The target is a peroxiredoxin from Methylorubrum: MVVSRTGRFIALACLGWALSAPGRAAETAAPSTTSLYATELKNLQDQPQTLEAYKGKVSVVYFWATWCAPCQIETPKLVRLYDKFKDKGVVVIGIALDNADKVRAFTKKMGVAYPTVYGGTSAIQIGRDLGNDVGAVPFTVILDRDGKVVETIKGDTPDGKLEAILAPLAG

The starting design is an 84-residue minibinder: EDPVKLTLKIRREGGRYTIKYEDDRVEVKEVEVDDDADEDDLLEAAMKLVNEMMERYRNSKNKEEQMRRLLDQLLSQLDQVLNQ

Backbone model:
Amino acid sequence: MVVSRTGRFIALACLGWALSAPGRAAETAAPSTTSLYATELKNLQDQPQTLEAYKGKVSVVYFWATWCAPCQIETPKLVRLYDKFKDKGVVVIGIALDNADKVRAFTKKMGVAYPTVYGGTSAIQIGRDLGNDVGAVPFTVILDRDGKVVETIKGDTPDGKLEAILAPLAG
Amino acid sequence: EDPVKLTLKIRREGGRYTIKYEDDRVEVKEVEVDDDADEDDLLEAAMKLVNEMMERYRNSKNKEEQMRRLLDQLLSQLDQVLNQ
Repeated sequence: MVVSRTGRFIALACLGWALSAPGRAAETAAPSTTSLYATELKNLQDQPQTLEAYKGKVSVVYFWATWCAPCQIETPKLVRLYDKFKDKGVVVIGIALDNADKVRAFTKKMGVAYPTVYGGTSAIQIGRDLGNDVGAVPFTVILDRDGKVVETIKGDTPDGKLEAILAPLAG
Repeated sequence: EDPVKLTLKIRREGGRYTIKYEDDRVEVKEVEVDDDADEDDLLEAAMKLVNEMMERYRNSKNKEEQMRRLLDQLLSQLDQVLNQ
């Protein structure tokens, strides 16, 4: 089902059969969160970090970069979203496609309080596994407490959309 | 509207990394990065170019196929140049 701005998201979990070579054209791979939780990235203190600790929370995973002009508008929205929902079982997690010094400067300037990690090609691969096969930014993924993908959004989010999705998931 | 064929190439030349993408009718862009750059710096430069191409060719009928292909090329070539 395709809808204009608010799109109905139906997460189709294609169970199990990633090995079927003849069915590649006919098989739709579901988004996979395996690499999101397992991949070692770096936090803003340059320490290794996986995102395993965030399992059990509703997660807003936000892929961005300092060179990404729409991210200048989107990041403040994520800051406010985190402030509103952090006490309701929601975490915002920033995954930056940028070098460490630029990420630290930008997050300081914008007042980002949510967890932020950065990585090289591993961060790109996480995004691809979540449905961003072209590597576009900004790219936002909403996961429920079971780690199931509820929504993916390529580009800027419409005002109020993230809150509308999170409200029934929070608390 | 017209289909496009895009390629991306990363090379280590004369103490620098050169990242070039081009289409089959018009040379598009080339960027130099110092060869002491780490993977994150090289990735930043390459991803910026890929996203610029995504915007430039957003109306091409095969844009998603070509952007996916460029990202595959980027990942493969980063591995190659960083090994040597």

The site combines a nonpolar patch (target W67, I124 and V134) with polar neighbours (target D98, N99, K102, T121, R128 and D133), and the binder meets it with two helices. All structures and effects on binding here come from computational prediction, not laboratory measurement. Each variant is made from, and compared with, the best design so far, called the incumbent. Residues belong to the binder unless labelled as the target's.

Q: On the second helix, D72 forms a salt bridge with target R128, and L75 rests against target T121 and I124. Does D72E with L75F tend to improve or spoil binding?

A: It is predicted to spoil it badly. No reliable pose emerges, so the effects of the longer acid and the bulkier ring cannot be separated.

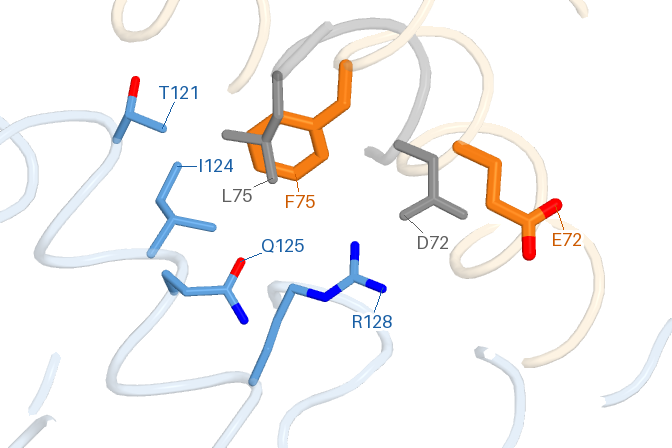
L75F and D72E beside target T121, I124, Q125 and R128, with old side chains gray, new ones orange and target residues blue. Dashes in these pictures mark polar contacts in a single prediction; the description keeps to bonds found in a majority of the models.

Q: D41 hydrogen-bonds to target N99, while L71 nestles among target I124, R128 and V134. What is the binding consequence of D41E with L71A?

A: Reduced predicted binding, with an uncertain pose. Alanine may leave a gap in the nonpolar interface, though the longer acid could also contribute.

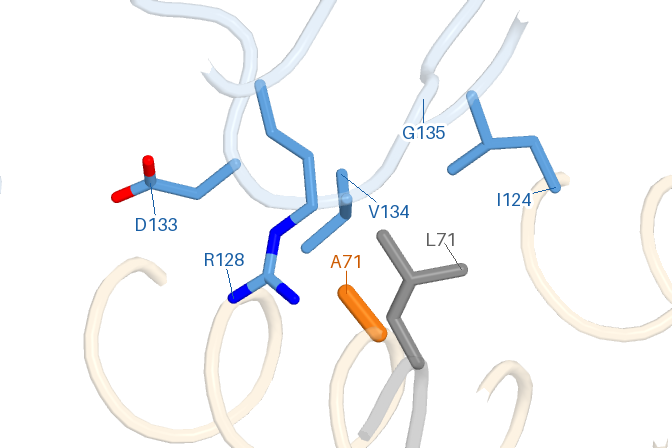
L71A with target I124, R128, D133, V134 and G135.

Q: N51 lies against target W67, and M67 against target V134. How does N51V with M67V stack up against the incumbent?

A: Behind it, in the prediction. Both valines keep those partners, but the binder shifts, parting E44 from target D98 and M54 from target A136. Short, branched side chains may fit these helical positions less well.

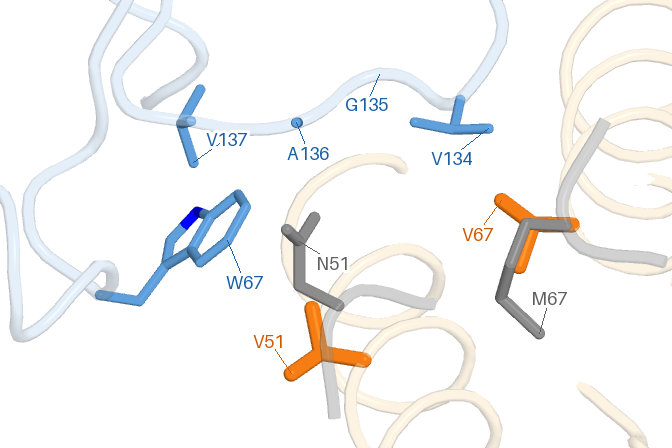
N51V and M67V with target W67 and V134 through V137.

Q: K48 leans on target W67, and D72 pairs with target R128. What's the verdict on K48Y with D72M?

A: Strongly unfavourable, with much weaker predicted binding and no dependable pose. Methionine cannot form the salt bridge, but the tyrosine may share the blame.

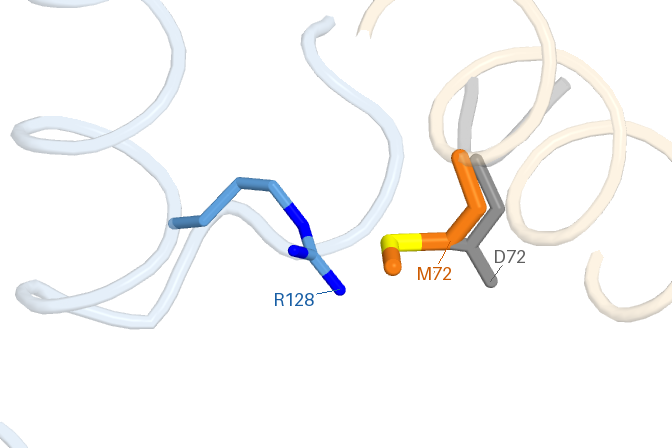
D72M beside target R128.

Q: M47 on the first helix contacts target W67, I124 and G135, while L75 meets target T121 and I124. Does M47Q with L75F improve or spoil binding?

A: It spoils predicted binding severely, leaving the binder's placement uncertain. L75F is common to this large loss and the first, so its ring may be too bulky. A polar glutamine in a nonpolar patch is also a plausible cause.

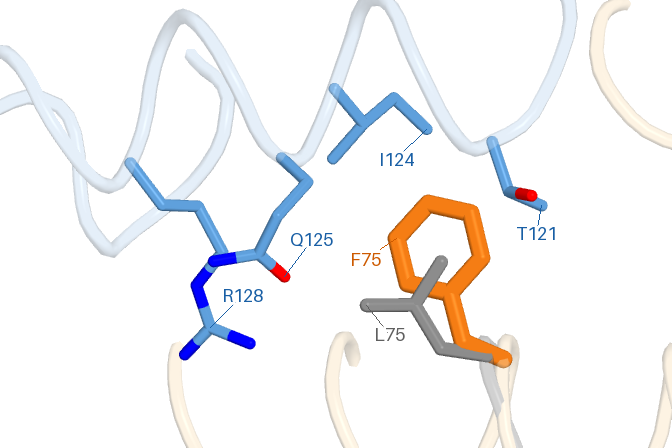
L75F, laid onto the earlier design's pose, with target T121, I124, Q125 and R128.

Q: R68 makes a salt bridge with target D133, and L75 covers target T121 and I124. What do R68G and L75E together mean for binding?

A: Reduced binding is predicted. G68 only grazes target R128 and D133, while E75 keeps target T121 but loses target I124. E64 gains contact with target V134, and E39 loses its hydrogen bond to target T121. Lost charge pairing, less nonpolar contact and glycine's flexibility could all matter.

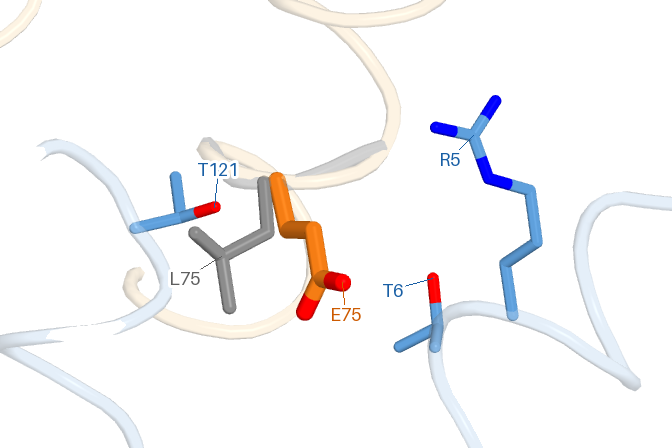
L75E, with the old binder laid onto the new pose, near target R5, T6 and T121.

Q: E39 hydrogen-bonds to target T121, and D72 pairs with target R128. How does E39T with D72W compare with the incumbent?

A: Far behind it on computed binding. There is no trustworthy pose to inspect, but giving up two polar interactions at once may be costly.

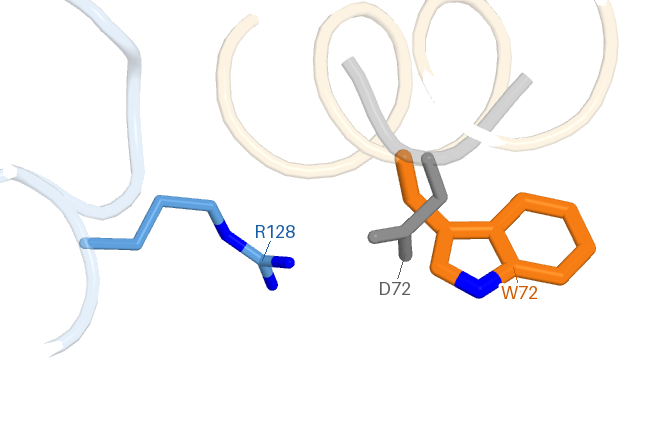
D72W beside target R128.

Q: E44 touches target W67, hydrogen-bonds to target N99 and forms a salt bridge with target K102, while lying against the like-charged target D98. N51 touches target W67. What's the verdict on E44A with N51Q?

A: Favourable: predicted binding improves, and this variant becomes the incumbent. A44 touches only target D98. Q51 keeps target W67 and adds a hydrogen bond to the backbone of target V137. D41 takes over the salt bridge with target K102 and D38 hydrogen-bonds to target N99, although E39 loses its bond to target T121. Relief of charge repulsion, the longer amide's reach, or both may explain the gain.

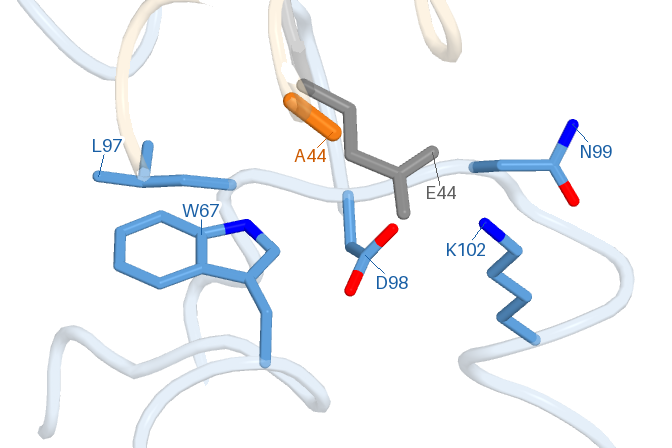
E44A with target W67, L97, D98, N99 and K102.

Q: P3 and A37 sit in loops, with no lasting target contact. Does P3Y with A37K tend to improve or spoil binding?

A: It is predicted to improve it, and both replacements are carried forward. Neither new residue steadily touches the target, so the contacts do not explain why.

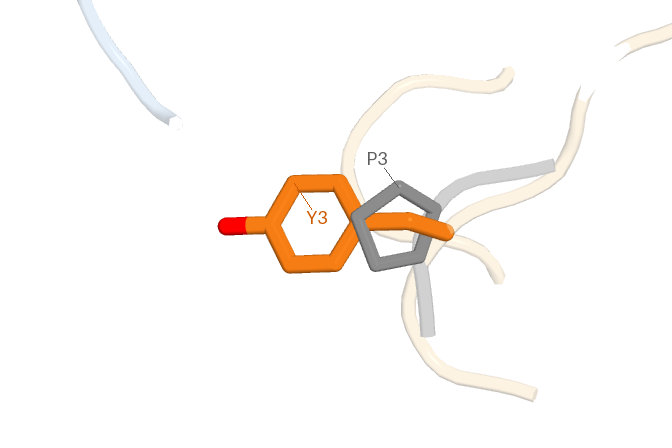
P3Y, with the old binder laid onto the new pose and no target residue close enough to draw.

Q: On the second helix, E64 just brushes target V134, and D72 pairs with target R128. What is the binding consequence of E64H with D72Y?

A: Essentially unaltered predicted binding, so the incumbent stays. H64 hydrogen-bonds to target D133 and rests on target V134, while Y72 hardly reaches target R128. L75 and L78 gain contact with target R128 and T121 respectively, and Q51 loses packing against target V137. The gains may offset the missing salt bridge.

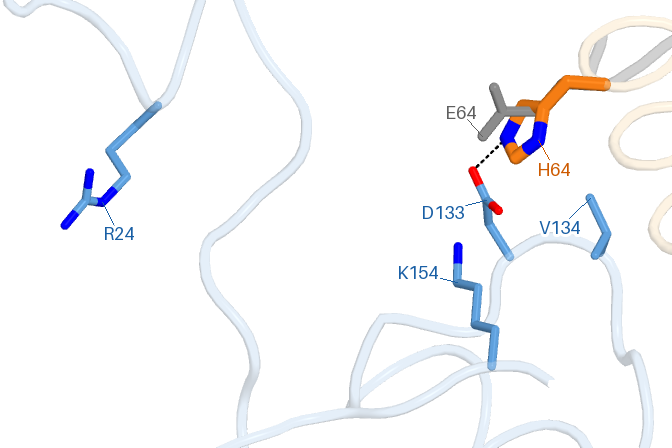
E64H with target R24, D133, V134 and K154.

Q: E65, on the same helix, has no regular target partner, whereas D72 has target R128. How does E65F with D72A stack up?

A: Behind the incumbent on predicted binding. F65 finds no steady contact, and A72 only skims target R128. The lost salt bridge is the likelier cause, despite added packing by L71, L75 and L78.

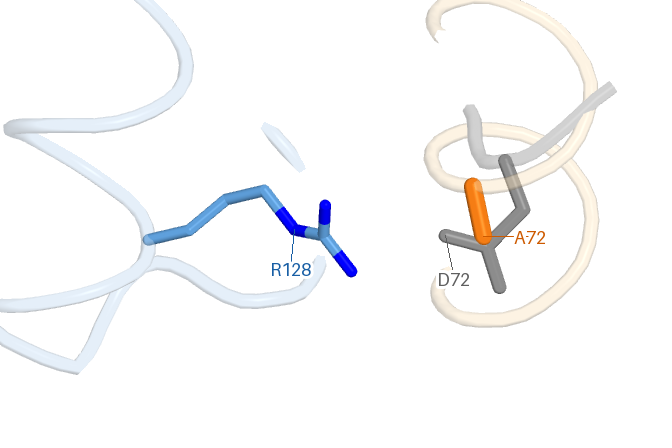
D72A beside target R128.

Q: R68 lies against target D133 in a salt bridge, and L78, further along the helix, scarcely touches target T121. What's the verdict on R68V with L78R?

A: Unfavourable, with weaker modelled binding. V68 still touches target D133 but cannot pair with its charge. R78 settles against target T121, while L75 loses target I124. An arginine here apparently does not compensate for the one removed.

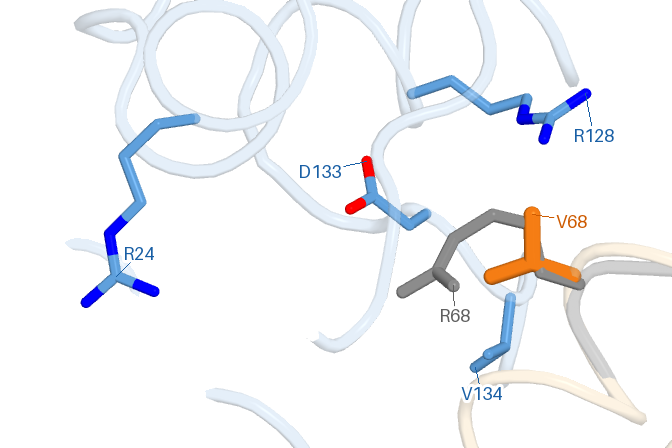
R68V with target R24, R128, D133 and V134.

Q: E1, at the chain's tip, has no steady target contact, while M47 meets target W67, I124 and G135. Does E1L with M47F improve or spoil binding?

A: It is expected to spoil it. L1 finds no partner. F47 keeps methionine's contacts and adds target L97 and V137, but the hydrogen bond from Q51 moves from the backbone of target V137 to that of target G135. The ring may disturb its neighbour, and more contact need not mean a better fit.

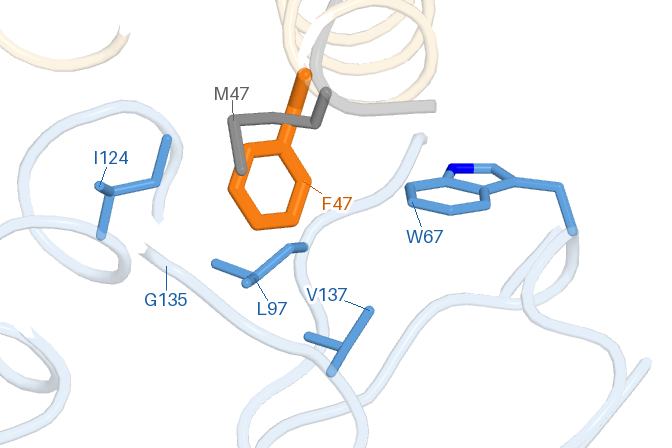
M47F with target W67, L97, I124, G135 and V137.

Q: On the first helix, D40 rests against target N99, and V50 grazes target V134. What do D40L and V50L together mean for binding?

A: Enhanced predicted binding, making this variant the incumbent. L40 spreads across target D98, N99 and Y118, while A44 loses target D98. L50 still only grazes target V134. Replacing an acid near target D98 with a nonpolar side chain seems the likelier benefit, though neither replacement is tested alone.

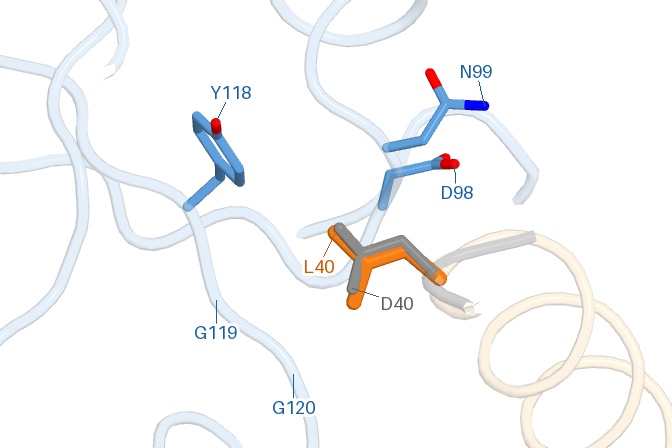
D40L with target D98, N99, Y118, G119 and G120.

Q: M67 leans on target V134, and L74, on the same helix, has no lasting target contact. How does M67F with L74M compare with the incumbent?

A: Roughly level in the prediction, and neither replacement is kept. F67 holds target V134 and M74 brushes target I124, while L43 and R68 lose packing against target T121 and D133 respectively. Position 67 seems to tolerate another large nonpolar residue.

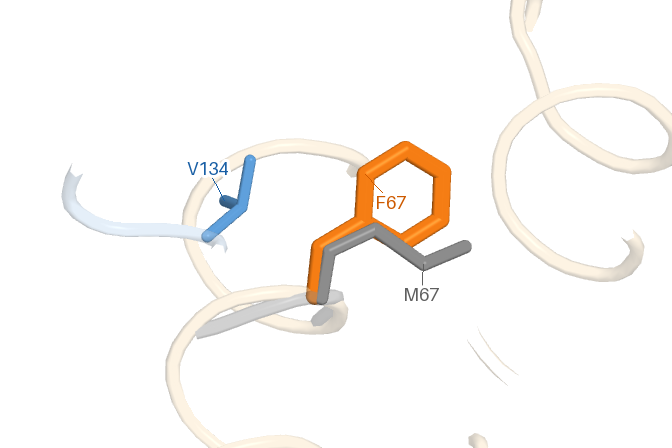
M67F beside target V134.

Q: K9, in a strand, and D35, in a loop, both lack steady target contacts. What's the verdict on K9T with D35E?

A: Neutral. Predicted binding is about the same, and the incumbent stands. Neither new side chain engages the target.

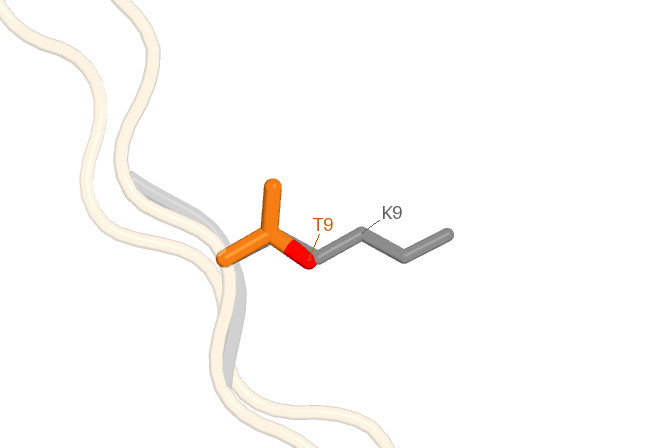
K9T, with no target residue close enough to draw.

The best design overall carries P3Y, A37K, D40L, E44A, V50L and N51Q. It has a confidently modelled interface and is predicted to bind far better than the start.

Its sequence is: EDYVKLTLKIRREGGRYTIKYEDDRVEVKEVEVDDDKDELDLLAAAMKLLQEMMERYRNSKNKEEQMRRLLDQLLSQLDQVLNQ

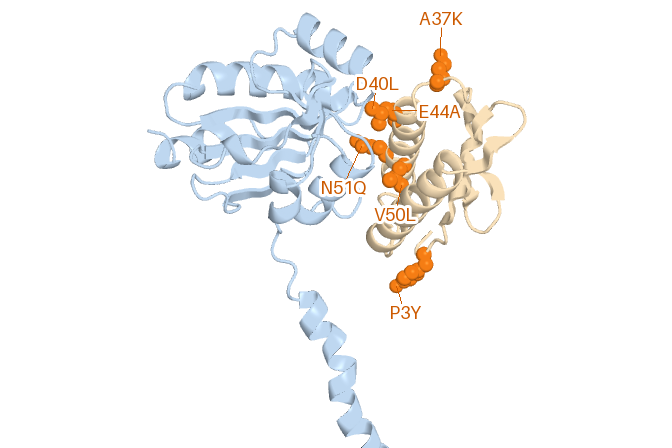
The whole final complex, with the target pale blue, the binder pale orange and side chains that differ from the start as orange spheres.

Against this target, the predictions favour a nonpolar centre: L43, M47, L71 and L75 along target W67, T121, I124 and V134, with M54 and a large side chain at 67 also covering target V134. Variants that alter M47, L71 or L75 all fare worse, though always with a second replacement present.

Around that centre, they favour complementary charges: D41 for target K102, R68 for target D133 and D72 for target R128. They also favour leucine at 40 and alanine at 44, in place of acids near target D98, and a glutamine at 51 that reaches the backbone of target V137. Each of these replacements arrives as half of a pair, and the gain from Y3 and K37 remains unexplained.

The predictions argue against aromatic bulk at 47 or 75, polar residues at those positions, and shrinking 67 or 71. They also discourage giving up the salt bridges at 68 and 72: the only variant that does so and stays level also gains a hydrogen bond to target D133.